Researcher: A serine just after a proline marks a helix in this site. The target is an ArnR1-like winged helix-turn-helix domain-containing protein from Candidatus Moranbacteria.

Target sequence: MSTNRYSRIIAVLADTKRPLSILLLTRRVNERYLKEYAPSLVGGDVKILIAQGFIEIDDKKCFLLTSLGITCSEANGEKDRSNDRFCLV

Starting minibinder, 93 residues: NIIIIKIIIKFKKDMKNLPKDLENLKKIFAGPAFKEGAKKKREEYKKEGKPIPKYLSSDPAGIKAEIKQLKKDEPEYKKYLIKVFLRKIKKAQ

The two are predicted to dock like this:
Amino acid sequence: MSTNRYSRIIAVLADTKRPLSILLLTRRVNERYLKEYAPSLVGGDVKILIAQGFIEIDDKKCFLLTSLGITCSEANGEKDRSNDRFCLV
Amino acid sequence: NIIIIKIIIKFKKDMKNLPKDLENLKKIFAGPAFKEGAKKKREEYKKEGKPIPKYLSSDPAGIKAEIKQLKKDEPEYKKYLIKVFLRKIKKAQ
Repeated sequence: MSTNRYSRIIAVLADTKRPLSILLLTRRVNERYLKEYAPSLVGGDVKILIAQGFIEIDDKKCFLLTSLGITCSEANGEKDRSNDRFCLV
Repeated sequence: NIIIIKIIIKFKKDMKNLPKDLENLKKIFAGPAFKEGAKKKREEYKKEGKPIPKYLSSDPAGIKAEIKQLKKDEPEYKKYLIKVFLRKIKKAQ
């Protein structure tokens, strides 16, 4: 799996002020990065990001960044030009 | 115009496959890897003395909530796919 998709998901969640559902997150990632990822592909990535502690689920099955995820998004923003790294804090 | 024909074929395939993709998504959230991640999160709530949210449960209520959210979002996602299709057609002309 490309590390760019993880950072794209994280960047979209960092830009929003509210939790996103999986379909809205997928749409936002695709629109921002001109991609056509299937929702189940993004869902699998989110599952991994939850397990790694970057994303958490709210009471309505929407997704938001943890404090670790926010830290990762800030580091990734500084290195986003390379386009090939997922930041681990 | 073969480019336009390819765009139409892909769009029809994407719209036809969307229900299957949503079923795969349900399987992902019900699968063993997500259950293990949810178990880890439940332990964090127990350590802090907090009640465990329903969405971390594997019972029928948690599955029902996920299905309800997908059904709520699906119409807007279909509109998005149509919008992408129309932009591709316009660009190809």

How do they meet?

Modeller: Every structure and binding outcome here is computed, with no assay behind it. That serine, target S40, faces binder helix 1. Helix 2 lies against target K47 and I50, and helix 3 covers target L23 and R27. Each round edits the template, the best binder so far.

Researcher: Is the L56I variant a stronger or weaker binder than the template?

Modeller: Neither, it is predicted to be about on par. Neither leucine nor isoleucine at this loop position touches the target steadily, which may explain the indifference. The template stays.

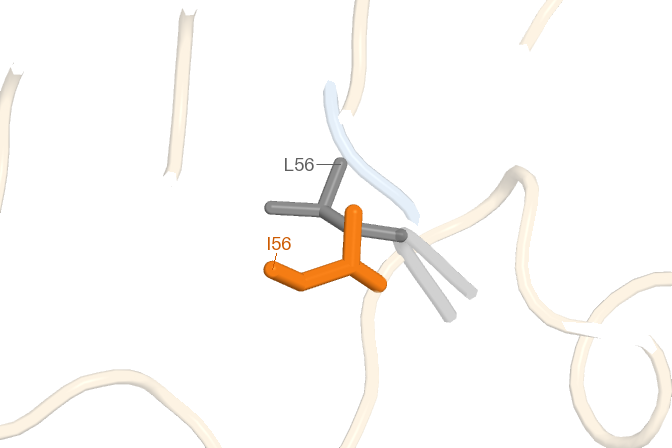
L56I, with the old binder laid onto the new pose and no target residue close enough to draw; close-ups show old side chains gray, new ones orange and target residues blue. Throughout, dashed lines are the polar contacts of just the one model drawn; the text counts only contacts that most of the models share.

Researcher: What is the impact of G62S on binding strength?

Modeller: Predicted strength decreases. The glycine in helix 3 only grazes target K61, while serine hydrogen-bonds to it. That added bond doesn't explain the decline, and glycine stays.

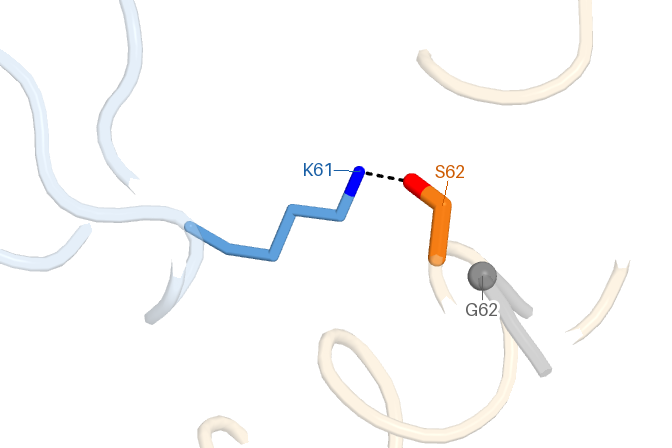
G62S beside target K61.

Researcher: Say we engineer in N24E. Gain, loss or no real change?

Modeller: A predicted gain. Asparagine in helix 1 hardly reaches target S40, whereas the longer glutamate rests against it. Binder Y55 also gains hydrogen bonds to the backbone of target D58 and D59. Either change could help, and N24E joins the template.

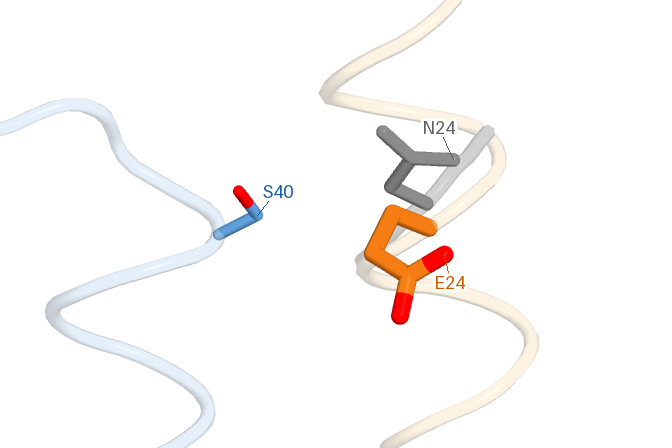
N24E beside target S40.

Researcher: Is F34L with K88L stronger or weaker?

Modeller: Far weaker, by prediction. The F34 ring in helix 2 lies against target K47, I50 and F63, and leucine keeps only I50. In helix 3, L88 gives up lysine's salt bridge to target E36. Either loss could be responsible, and neither edit is kept.

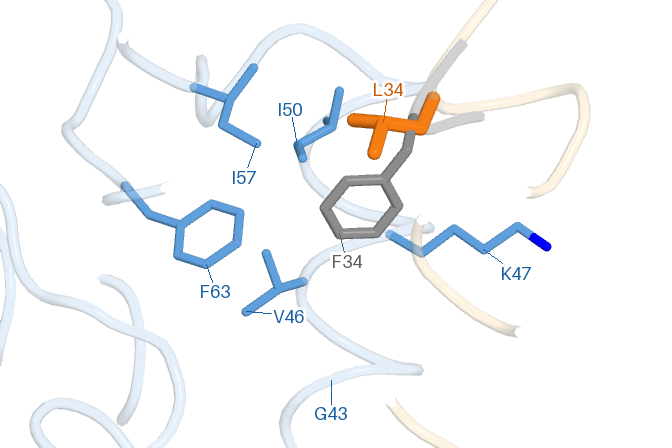
F34L with target G43, V46, K47, I50, I57 and F63.

Researcher: How do E24R and Y45F together affect binding?

Modeller: Computed strength decreases. Arginine still rests on target S40 and adds a hydrogen bond there. In helix 2, though, phenylalanine lacks the hydroxyl that bonded Y45 to target D59. Binder E66 also loses its salt bridge to target K61. The edits can't be separated, and both are dropped.

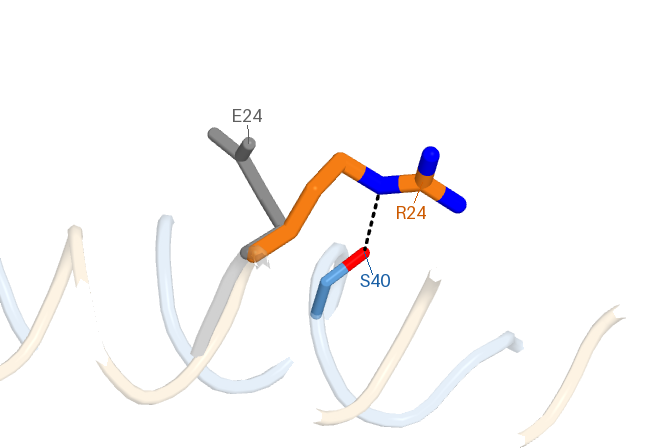
E24R beside target S40.

Researcher: Gain or loss with K88R?

Modeller: A large predicted loss. Arginine keeps the salt bridge to target E36 and leans against it too, so local contacts don't explain this. Elsewhere, binder F34 leaves target F63 and binder K41 loses its bridge to target E56. The bulkier group may disturb the overall fit. Lysine stays.

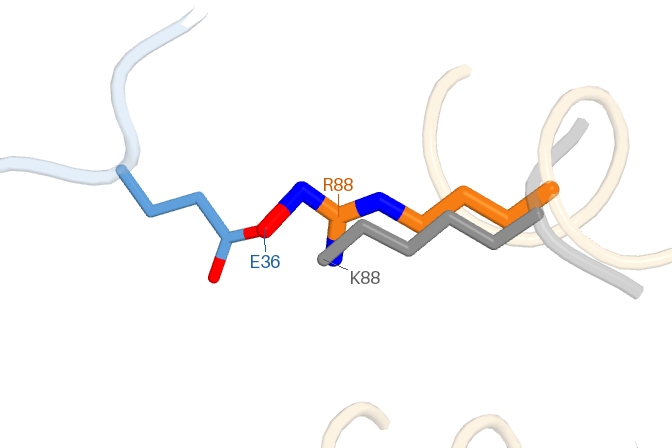
K88R beside target E36.

Researcher: Is E24D with E66D stronger or weaker?

Modeller: About on par in the predictions. Both acids get shorter. D24 now only brushes target S40, while D66 in helix 3 keeps glutamate's packing and salt bridge with target K61. The template is unchanged.

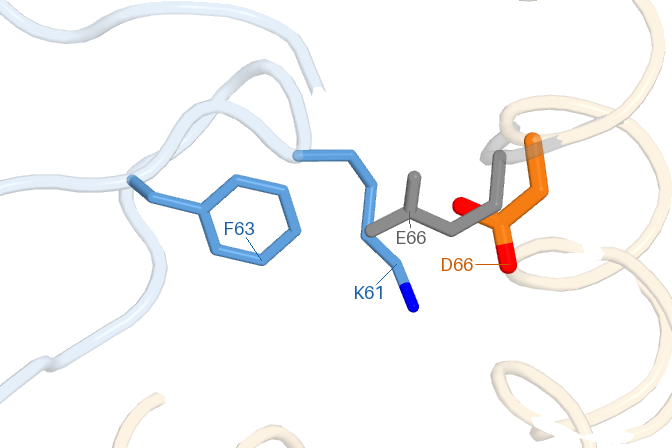
E66D with target K61 and F63.

Researcher: What do A33F and Q69Y do to binding?

Modeller: It is expected to weaken. In helix 2, F33 keeps alanine's contact with target K47 and reaches target A51. In helix 3, position 69 trades target S21 for K60 and K61. Binder K41's bridge to target E56 disappears. The rings may be too bulky, but neither is tried alone, and neither is kept.

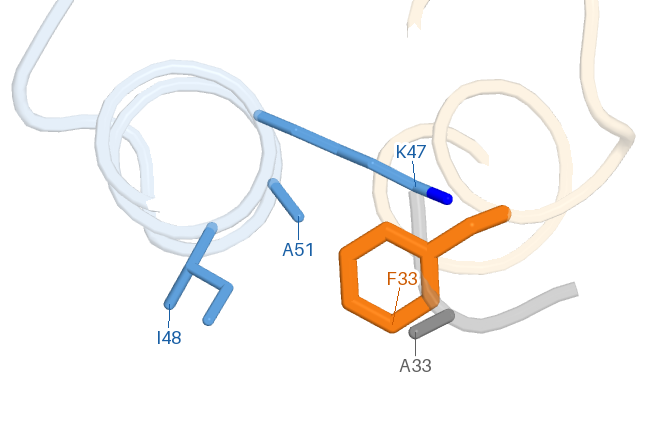
A33F with target K47, I48 and A51, the old binder laid onto the new pose.

Researcher: Say we combine G37A and E66D. Gain or loss?

Modeller: A computed gain. Like glycine, A37 only skims target I50 and I57, and D66 retains the bridge to target K61. Direct contacts therefore explain little. Alanine favors helices more than glycine and might steady helix 2, though its effect isn't isolated. Both edits enter the template.

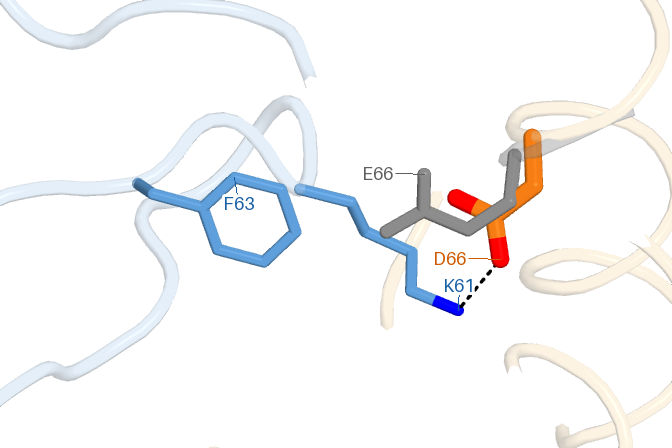
E66D with target K61 and F63.

Researcher: Is D73E stronger or weaker?

Modeller: Neither, as modelled. Glutamate in helix 3 keeps aspartate's hydrogen bond to target S21 but loses contact with target L23. Either acid seems able to serve that hydroxyl. D73 stays.

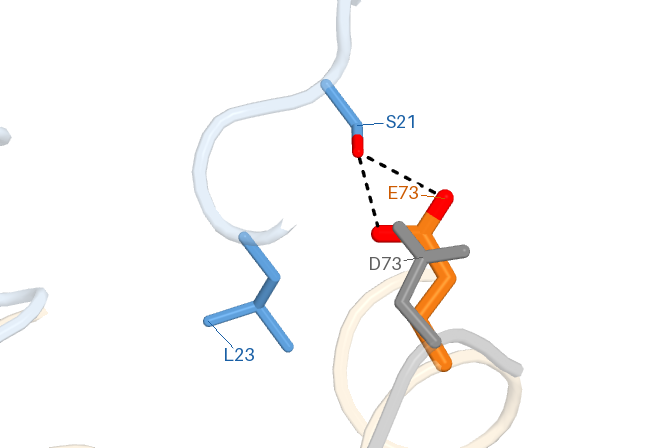
D73E with target S21 and L23.

Researcher: What is the impact of F34P with A37V?

Modeller: Predicted binding weakens. Proline keeps target K47 but loses the ring's contacts with target I50 and F63. Position 37 moves from the fringe of target I50 and I57 onto A51 and Q52 as the pose shifts. Proline and branched valine both suit helices poorly, so helix 2 may be distorted. Both are dropped.

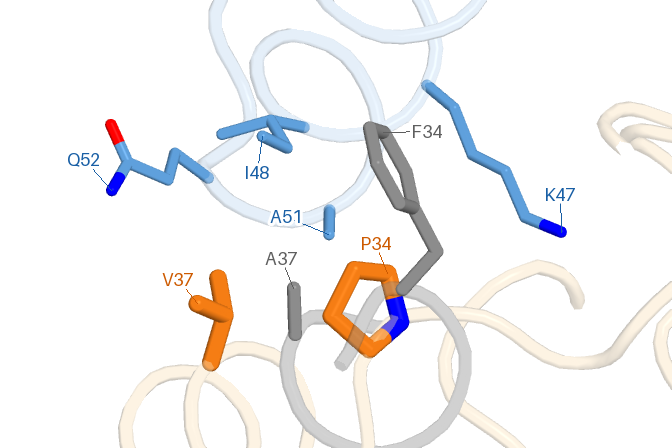
F34P and A37V with target K47, I48, A51 and Q52, the old binder laid onto the new pose.

Researcher: Gain or loss with G62S on the present template?

Modeller: No real change is predicted. Here glycine already hydrogen-bonds to target K61 through its backbone, and serine bonds to the same residue. Serine's effect seems to depend on its surroundings, but it helps in neither template. Glycine stays.

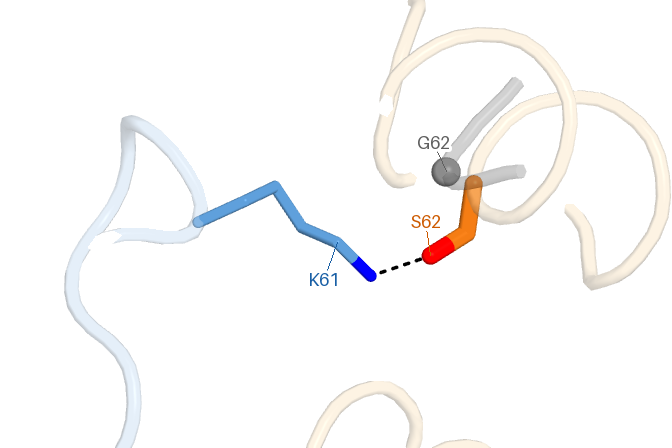
G62S beside target K61.

Researcher: Is I28F with G62Y stronger or weaker?

Modeller: Much weaker, computationally. In helix 1, I28 touches target G43 and K47, and phenylalanine keeps only G43. Y62 loses glycine's backbone bond to target K61 and hardly touches it or target I57. Binder D21 also loses its bond to the target's S40 backbone. Either ring might crowd the interface, and neither is kept.

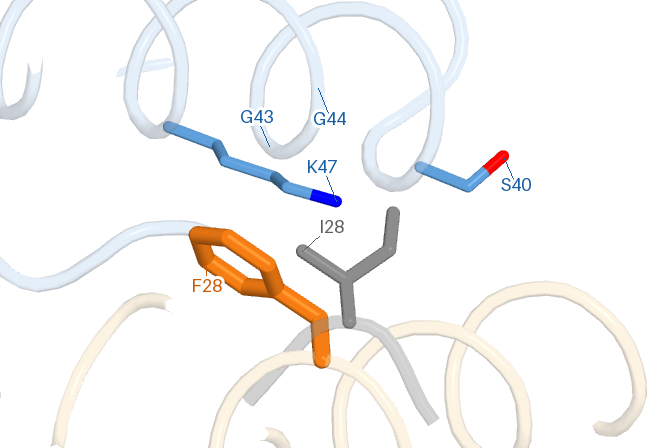
I28F with target S40, G43, G44 and K47.

Researcher: How do D21L and V84K affect binding?

Modeller: Predicted strength falls sharply, and the binder can't be placed reliably. In the template, D21 in helix 1 touches target P39 and hydrogen-bonds to the side chain and backbone of target S40. Leucine's side chain can't make such bonds. V84 in helix 3 has no lasting target contact, but lysine there could still do harm. Both are dropped.

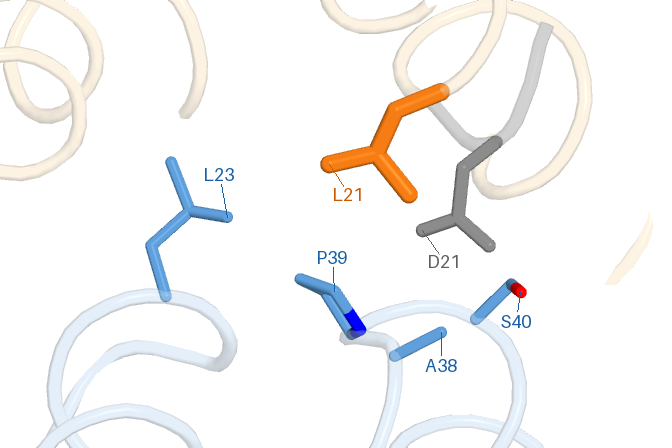
D21L with target L23, A38, P39 and S40.

Researcher: Say we introduce F29L and Q93L. Gain or loss?

Modeller: A gain, as modelled. F29 in helix 1 rests on target I22 and F63, which leucine only grazes. Position 93, at the chain's end, has no steady target contact either way. Binder F34 now reaches target V46, and binder K41 reaches target I57. The smaller leucine may let helix 2 settle closer, but the credit can't be divided. Both join the template.

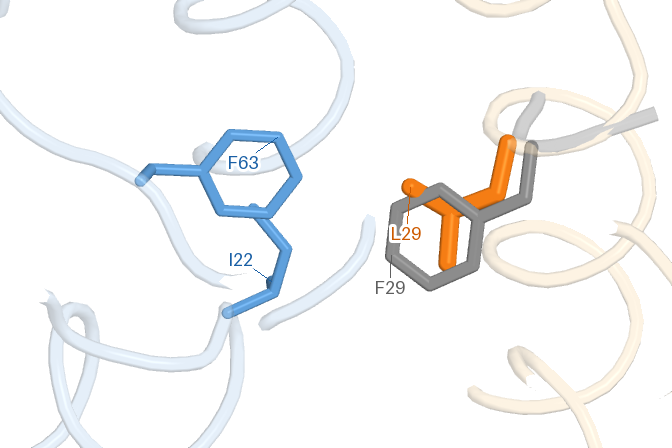
F29L with target I22 and F63.

Researcher: Is D21G with K88R stronger or weaker?

Modeller: Far weaker in the predictions, with a different pose. Glycine offers target S40 only a backbone hydrogen bond in place of aspartate's side-chain grip, and R88 loses the bridge to target E36. K88R is costly alone on an earlier template, so D21G's share is unclear. Neither is kept.

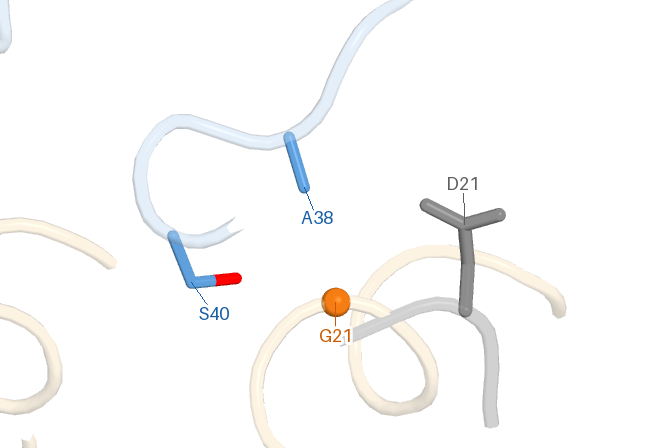
D21G with target A38 and S40, the old binder laid onto the new pose.

Researcher: What is the impact of A37L with L70F?

Modeller: Computed strength drops steeply. Position 37 moves from target I57 to A51, while F70 in helix 3 stays on target L23, as leucine does. The pose shifts, and binder L22 and L25 lose target L23 and P39 respectively. Extra bulk at either position may push the binder out of register. The template stays.

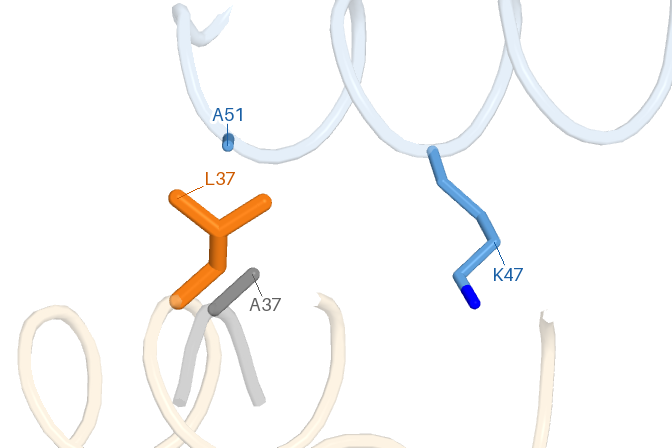
A37L with target K47 and A51, the old binder laid onto the new pose.

Researcher: Gain or loss with D21P and Y80W?

Modeller: A large predicted loss, with no dependable pose. Proline removes the carboxylate that holds target S40 and may kink helix 1. Tryptophan enlarges a helix 3 ring that lies on target R27 and E31. Either could be the cause, and both are dropped.

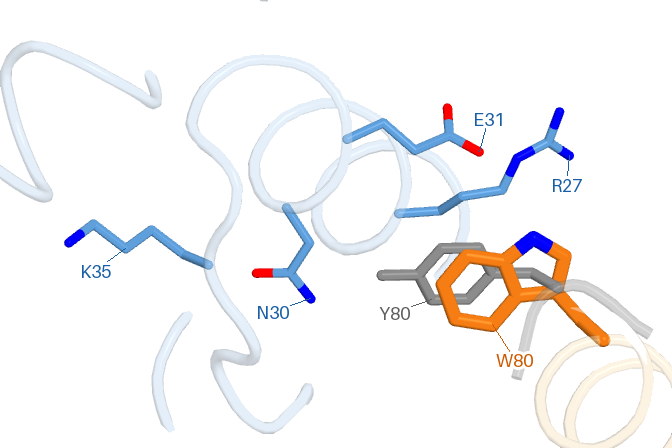
Y80W with target R27, N30, E31 and K35, the variant laid onto the earlier design's pose.

Researcher: Is K10Q with D73A stronger or weaker?

Modeller: It is predicted to be far weaker, and its placement is uncertain. Glutamine lacks the charge for the salt bridge from K10, in helix 1, to target E36. Alanine can't make D73's hydrogen bond to target S21. Their separate costs are unknown, and neither is kept.

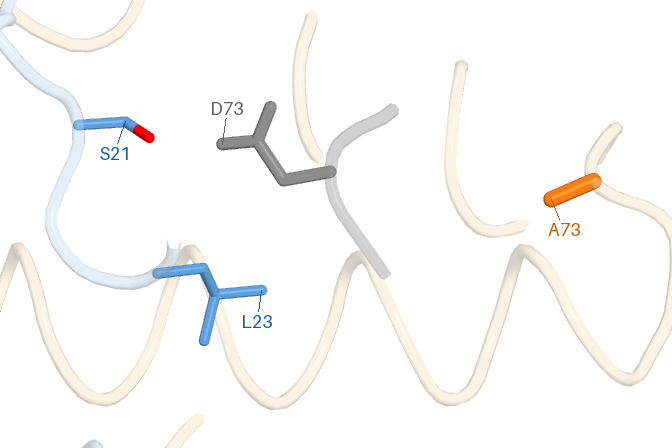
D73A with target S21 and L23, the variant laid onto the earlier design's pose.

Researcher: Which design comes out best?

Modeller: The one carrying N24E, F29L, G37A, E66D and Q93L. It is predicted to bind far better than the start, with a confidently modelled interface.

Final sequence: NIIIIKIIIKFKKDMKNLPKDLEELKKILAGPAFKEAAKKKREEYKKEGKPIPKYLSSDPAGIKADIKQLKKDEPEYKKYLIKVFLRKIKKAL

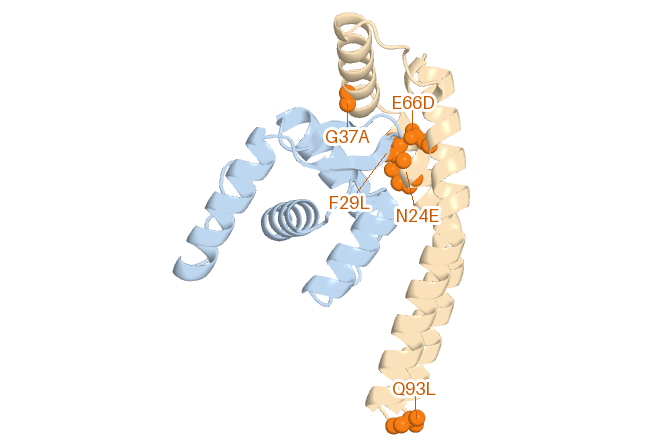
The whole final complex, target pale blue and binder pale orange, with side chains that differ from the start as orange spheres.

Researcher: What does this target want from a binder?

Modeller: The predictions favor acids at binder positions 21 and 24 beside target S40, and lysines at 10 and 88 facing target E36. They favor an acid at 73 for target S21 and another at 66 for target K61, with either length tolerated.

For packing, the favored design puts F34 against target V46, K47, I50 and F63, with leucine at 29 and small alanines at 33 and 37. Binder L22, L25, L70, Y77 and Y80 cover the surface around target L23, R27 and P39, though none is tested alone.

The predictions argue against arginine at 88 and give serine at 62 no advantage. They also disfavor replacing D21 or F34, or adding bulk at 28, 33, 37, 62, 69, 70 or 80, although those warnings all come from paired edits.